Mutating a nanobody against 2-dehydro-3-deoxyphosphogluconate aldolase

The target was 2-dehydro-3-deoxyphosphogluconate aldolase from Solibacillus.

Target sequence: MRSAMMNTLEHLKKYPIISILRRLPQENCLKAVQALYEGGIRSVEITADSDDILSTIGEIKMRYPSMKVGAGTVLSVDMAEQLLDCRVDFMLSPVVNKTVIQKVVMNNCIMIPGAFTPTEVLEAYEAGAQIIKLFPAHFLGSKFIKDLSGPLPFIPCAPTGGIDSSNILEYLEAGAHCLGVSSAFPTHSKTIGDNEYQEIVRKALEITAIVRKFQEG

Starting nanobody, numbered sequentially along the chain: QVQLVESGGGSVQAGGSLRLSCAASGSIENLLFMAWFRQAPGKGREGVAVIGGSILVTDAVKGRFTISQDNAKNTLYLQMNSLKPEDTAMYYCAALDLDPGDGDNDENFYFDYWGQGTQVTVSS

Folding the sequences together gives this model.
Amino acid sequence: MRSAMMNTLEHLKKYPIISILRRLPQENCLKAVQALYEGGIRSVEITADSDDILSTIGEIKMRYPSMKVGAGTVLSVDMAEQLLDCRVDFMLSPVVNKTVIQKVVMNNCIMIPGAFTPTEVLEAYEAGAQIIKLFPAHFLGSKFIKDLSGPLPFIPCAPTGGIDSSNILEYLEAGAHCLGVSSAFPTHSKTIGDNEYQEIVRKALEITAIVRKFQEG
Amino acid sequence: QVQLVESGGGSVQAGGSLRLSCAASGSIENLLFMAWFRQAPGKGREGVAVIGGSILVTDAVKGRFTISQDNAKNTLYLQMNSLKPEDTAMYYCAALDLDPGDGDNDENFYFDYWGQGTQVTVSS
């Protein structure tokens, strides 16, 4: 099975940091992605409520062919259809919606729905999701991944929420497939000048170095 | 816009109980999650309990704290029983909105709206 889905699954394991960009004007989003790319990030999530998301995804994919670009906050079939048309690499949502999951997966795209109980995790997996976003991870911790590995060992997980350089290693050691990280990124209304850009690069380098060291050991 | 106002904090002896309230107002129809966080002096903010389609309470307070909601009054509750000195913290109500406007937008915690906090102090 060498499909676009399989290539994306392998990419997210190799480059497990999904940098999350929420509600940004396109100019700020493209600048942030440039800094993240310089810092070694190769997976990004742009939330669907961002300005001009379809053209932003297209621009990122053109400028950075090795970047996998996901769309987050995908809450309806109509939004999923628009995103399939722009050839986004994967989709994420904060909650389990079986109809949205099935639509995305039937069209050979990775779906990463959010769940925070074992029942929700199983429901999402049975609906066809290939990775389950453990969200909000603030309330779960890395222990939740370890606890799931007993009864549900086949379900790849992506913990999201409150993850930064201080705790990312414990999630990796618990068996996370990939991770949602927003801590290296400035807030919605912020202009990205030289200082902000370099801070994004520095934070991204710090986190990618931790992942690289983990994967070598 | 969503506004969250906590109340019910105070001082109690260990073993006592408190009930925190969080009154939500404004455009609350699209709230996906509501939650309690806490922050002890000199420590980071940590999750306590969350309610959405399901309920989760963290291990540190499991069996002692209960989160609940009264939708008719737009109020989130945290019932805190068997309180311990380590529960001493500022307690914050938070909400995640599907379509937020000018929320507080704390990206590290993903929650869009935050209350001002209510202090809980548990003496030994």

All structures and binding effects described here were computed, and none was measured.

The first mutant combined L32K in CDR1 with F109M in CDR3, and it was predicted to impair binding severely. The binder's Leu32 had rested against the target's Pro94 and Val95, while Phe109 had packed on the target's His138 and made a backbone hydrogen bond to it. No reliable pose emerged for the mutant. A charged lysine plausibly suited that nonpolar patch poorly, but either mutation could have been responsible.

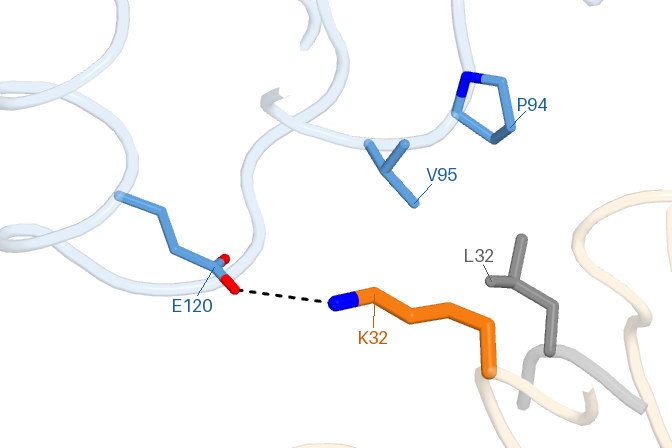
L32K near the target's Pro94, Val95 and Glu120, with the old side chain gray, the new one orange and target residues blue. These views use one predicted model apiece and draw its polar contacts as dashes; the text counts only contacts that most of the models share.

I55K in CDR2 and F111Y in CDR3 together scored far below the starting design. Ile55 had only grazed the target's Phe116, whereas Phe111 had packed against its Pro136 and Phe139. The mutant could not be placed with confidence, so both the added charge and the added hydroxyl remained suspects.

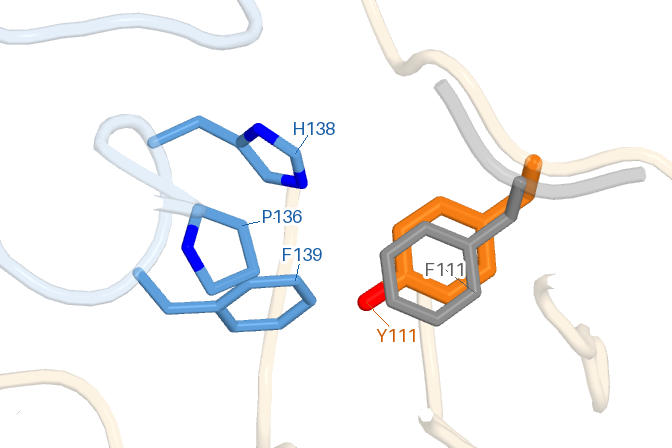
F111Y with the target's Pro136, His138 and Phe139.

Pairing G53S in CDR2 with Y110M in CDR3 was predicted to improve binding. Gly53 had made no lasting contact, but Ser53 hydrogen-bonded to the target's Glu120, while the neighbouring Ser54 lost its own bond to that residue. Tyr110 had lain against the target's Arg22 and Phe135. Met110 kept Phe135 and reached Ile20 and Thr160, perhaps because a flexible, nonpolar chain fitted there more easily. Although their separate effects were unknown, both mutations were carried forward into the working design, the best so far.

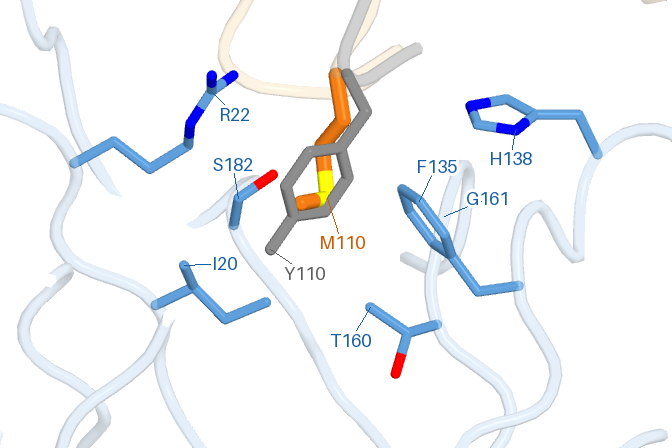
Y110M among the target's Ile20, Arg22, Phe135, His138, Thr160, Gly161 and Ser182.

N105P in CDR3 was predicted to be harmless, though no help. Asn105 had brushed the target's Arg22, Thr187 and His188, and the proline packed on Arg23 instead. Trading a few light contacts for another apparently mattered little, and the asparagine stayed.

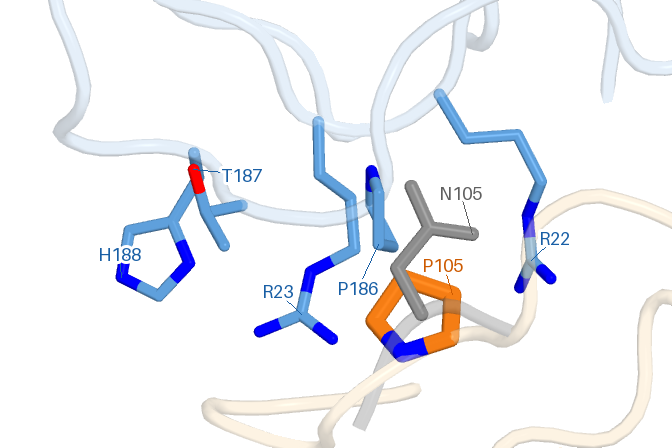
N105P beside the target's Arg22, Arg23, Pro186, Thr187 and His188.

A mutant carrying N108G and M110F scored about level with the working design. Asn108 had packed on the target's Ser183, while the glycine only skimmed Gly162 and Ser182. Phe110 kept the methionine's partners and added the target's Arg22, Gly161 and Ser182, but the binder's Phe33 lost touch with Phe135. The site evidently had room for a ring, and gains may have offset losses. Neither mutation was kept.

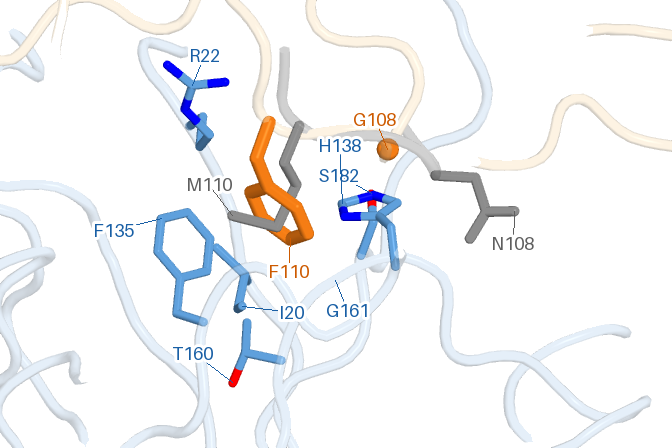
M110F and N108G, with the target's Ile20, Arg22, Phe135, His138, Thr160, Gly161 and Ser182.

The combination of V50L in CDR2 and F109S was predicted to be harmful. Leu50 retained the valine's packing on the target's Phe116 and Phe139 and added Pro136. Ser109, however, gave up both the packing and the backbone hydrogen bond to the target's His138, and the binder's Phe111 lost that histidine too. Losing the ring at 109 seemed the likelier cause, although the larger leucine might also have shifted the fit.

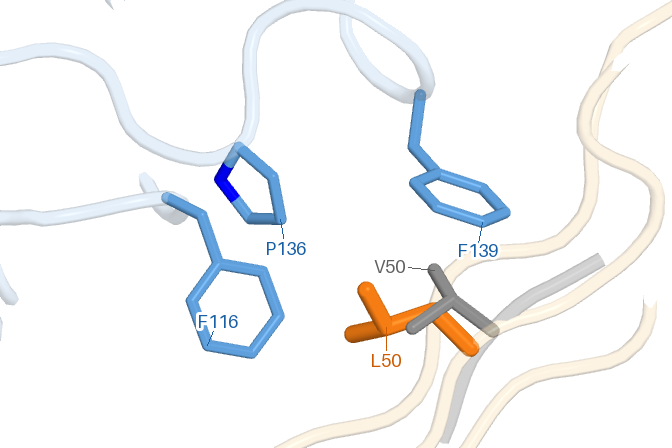
V50L against the target's Phe116, Pro136 and Phe139.

S53Y together with L98D in CDR3 was predicted to impair binding. The bulky Tyr53 hardly reached the target's Glu120, so the serine's hydrogen bond was gone. Asp98 still lay against the target's Leu75, but it put a carboxylate where leucine had offered a matching hydrocarbon surface. Either change could account for the decline.

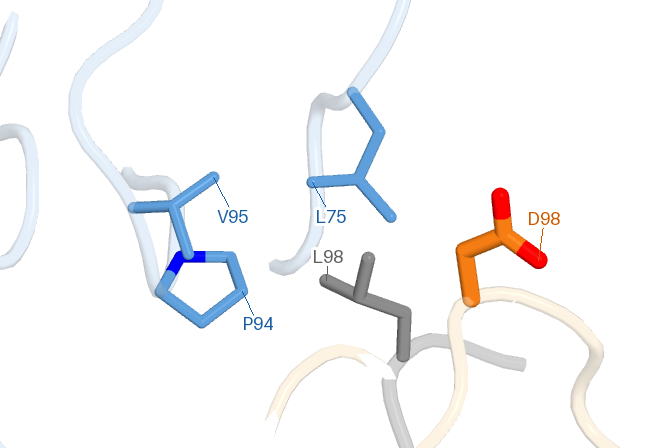
L98D near the target's Leu75, Pro94 and Val95.

G101K in CDR3 made no appreciable difference to predicted binding. Gly101 had been in faint contact with the target's Arg23, and the lysine found no consistent partner. It probably pointed into solvent, and it was not retained.

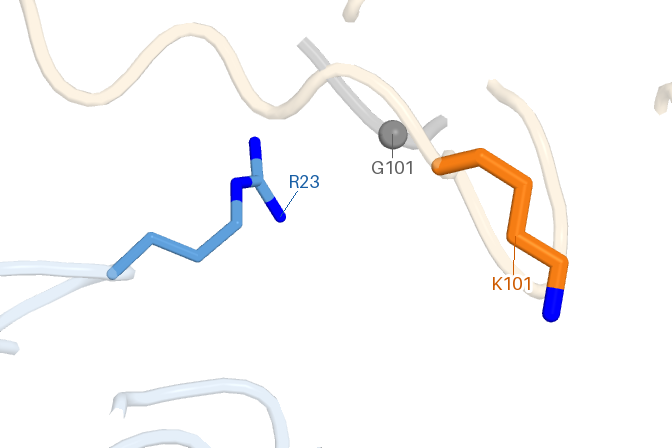
G101K and the target's Arg23.

With P100E and D104E, both in CDR3, the design again scored about the same. Pro100 had only grazed the target's Arg23. Glu100 formed a salt bridge with Arg22, a hydrogen bond to Thr73 and a backbone hydrogen bond to Arg23, but it also came close to the target's negatively charged Asp49. That repulsion, and the cost of stripping water from a carboxylate, may have cancelled the new bonds. Position 104 had no steady contact with either side chain, and the working design was unchanged.

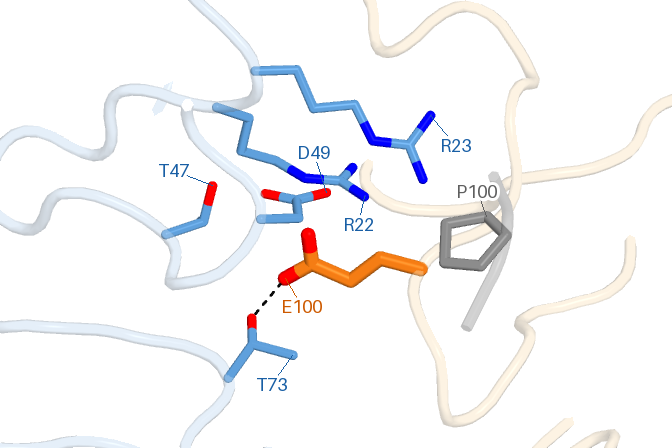
P100E among the target's Arg22, Arg23, Thr47, Asp49 and Thr73.

The single mutation S54A was predicted to improve binding greatly. Serine and alanine both packed on the target's Phe116, but the serine had lost its hydrogen bond to Glu120 when Ser53 came in. Removing an unpartnered hydroxyl beside an aromatic ring plausibly made the contact cheaper to bury. Elsewhere, the binder's framework Gly47 gained a backbone hydrogen bond to the target's His138 as Phe37 and Phe111 stopped packing on it, and Met110 reached the target's Gly161. Ala54 joined the working design.

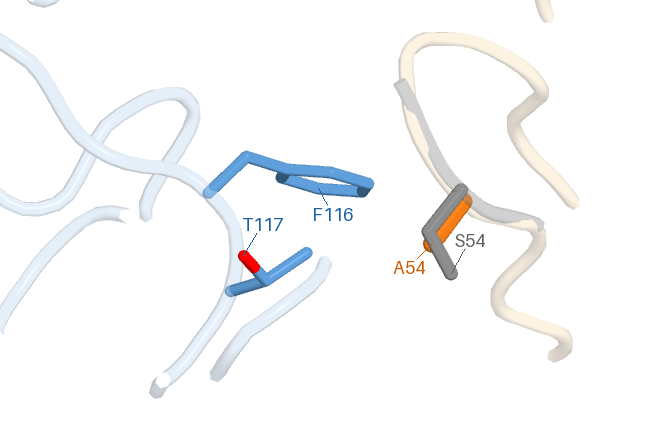
S54A next to the target's Phe116 and Thr117.

D106Y in CDR3 was predicted to be neutral. Asp106 had lightly touched the target's Ala184 and Phe185, and the tyrosine did no more than brush Thr187. The larger side chain found little to pack against and was not adopted.

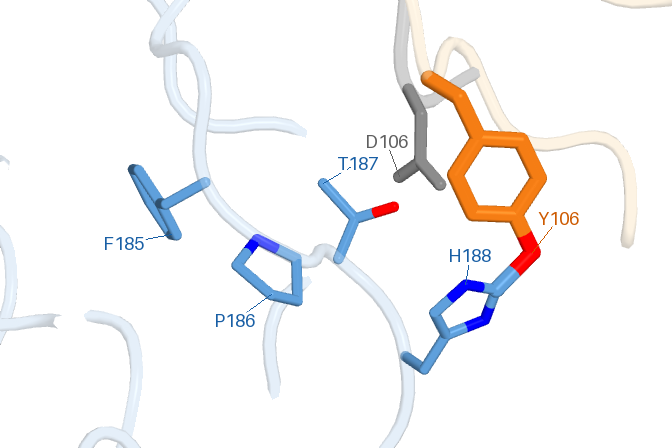
D106Y near the target's Phe185, Pro186, Thr187 and His188.

The double mutant L98F and P100W scored far below the working design. Phe98 kept the leucine's contact with the target's Leu75 but exchanged Pro94 for Val95. Where Pro100 had skimmed the target's Arg22 and Arg23, Trp100 pressed on Arg22, Lys133 and Phe135. The binder's Gly47 also lost its bond to His138. Two large rings may have pushed the nanobody out of its earlier fit, despite the tryptophan's extra packing.

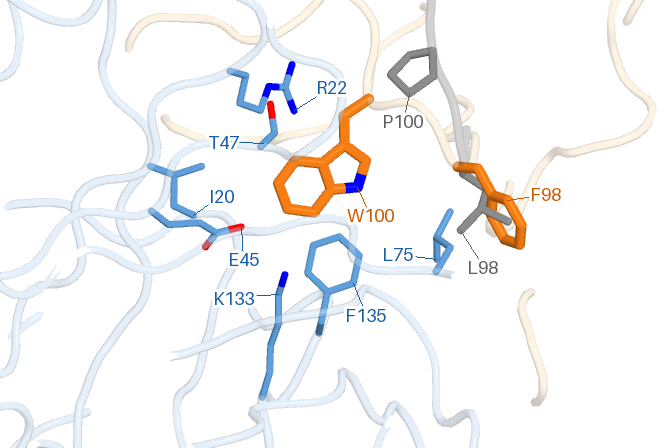
P100W and L98F, with the old binder laid onto the new pose, among the target's Ile20, Arg22, Glu45, Thr47, Leu75, Lys133 and Phe135.

F33S in CDR1, made alongside L98M, was predicted to be very harmful. Phe33 had packed against the target's Phe116, Phe135 and Pro136, and the small, polar serine held none of them. Met98 stayed on the target's Leu75 and swapped Pro94 for Val95. Removing a ring from an aromatic cluster was the more obvious explanation, though position 98 could have contributed, since every mutant that altered it had scored lower.

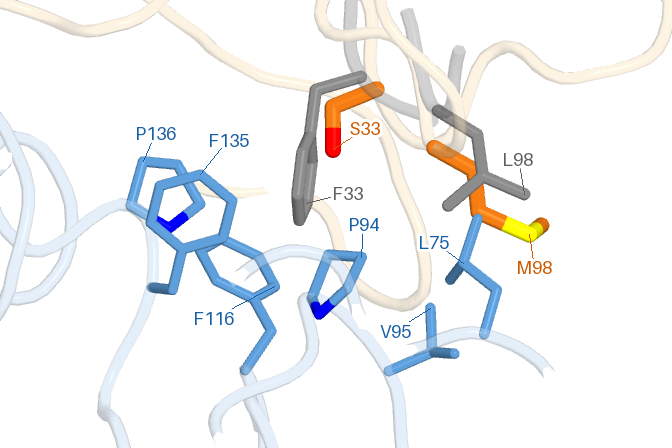
L98M and F33S with the target's Leu75, Pro94, Val95, Phe116, Phe135 and Pro136.

L96Y and D106G, both in CDR3, were predicted to be helpful as a pair. Tyr96 preserved the leucine's packing on the target's Phe135 and extended it to Pro94. Gly106, like the aspartate, made only glancing contacts, now with the target's Ser183 and Phe185. Nearby, the binder's Gly103 gained a backbone hydrogen bond to the target's Arg23, and Asp104 gained them to both Arg22 and Arg23. Glycine's flexibility may have let the loop settle against the arginines, but the credit could not be divided. Both mutations entered the working design.

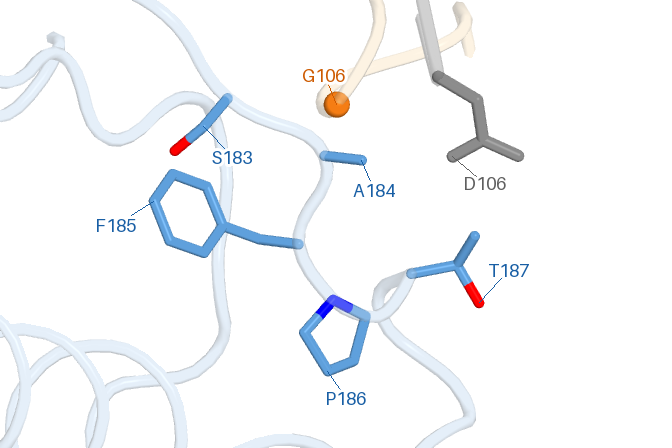
D106G beside the target's Ser183, Ala184, Phe185, Pro186 and Thr187.

G106P was predicted to impair binding. The proline exchanged the glycine's faint contacts for an equally faint one with the target's Thr187. The larger changes lay elsewhere: the binder's Gly101 and Gly103 lost their backbone hydrogen bonds to Arg23, and Gly47 lost its bond to His138. Since aspartate, tyrosine and glycine had also made little contact here, the position probably acted through loop shape, which proline restricts. Gly106 stayed.

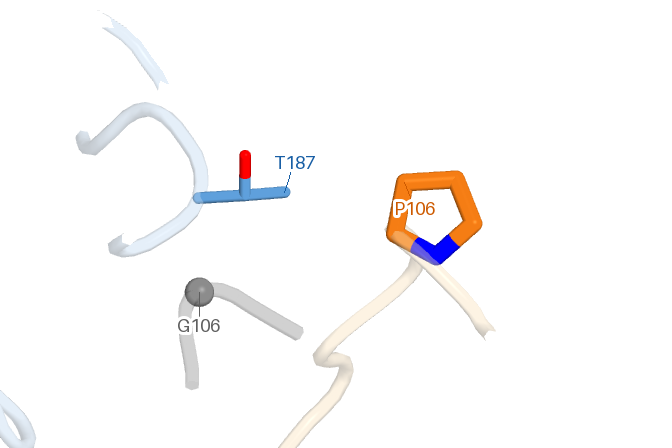
G106P and the target's Thr187, with the old binder laid onto the new pose.

The best design overall carried G53S, S54A, L96Y, D106G and Y110M. It scored far above the starting nanobody, and its interface was modelled with confidence.

Final sequence: QVQLVESGGGSVQAGGSLRLSCAASGSIENLLFMAWFRQAPGKGREGVAVIGSAILVTDAVKGRFTISQDNAKNTLYLQMNSLKPEDTAMYYCAAYDLDPGDGDNGENFMFDYWGQGTQVTVSS

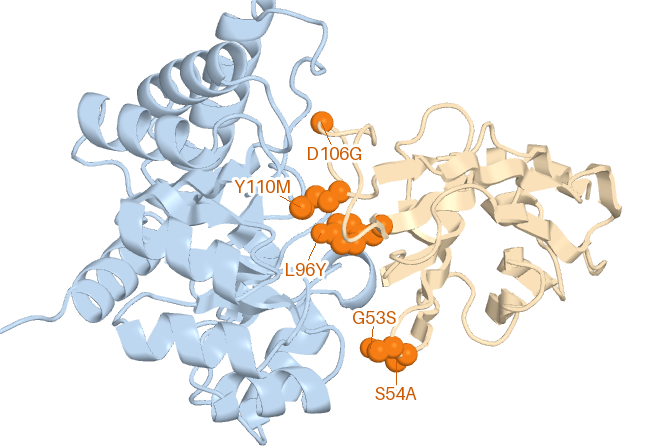
The whole final complex, with the target pale blue, the binder pale orange and side chains that differ from the start as orange spheres.

For this target, the predictions favored nonpolar and aromatic side chains over the surface formed by Phe116, Phe135, Pro136 and Phe139. The binder covered it with Phe33, Val50, Leu56 and Phe111, and the clearest single gain came from placing alanine instead of serine at 54, against Phe116. The binder's Leu32, Tyr96 and Leu98 extended that packing to the target's Leu75, Pro94 and Val95. Phe109 lay against the target's His138, and position 110 accepted methionine or phenylalanine beside Ile20 and Thr160.

The favored polar contacts were a serine at binder position 53 for the target's Glu120, and a CDR3 loop that met Arg22 and Arg23 with backbone hydrogen bonds and salt bridges from Asp112. Glycine at 106 was preferred to proline. The predictions argued against adding charge at 32 or 98, removing the rings at 33 or 109, and enlarging 98 and 100 together, although these warnings all came from double mutants. New side chains that found little to touch, as at 101 and 106, brought no predicted benefit.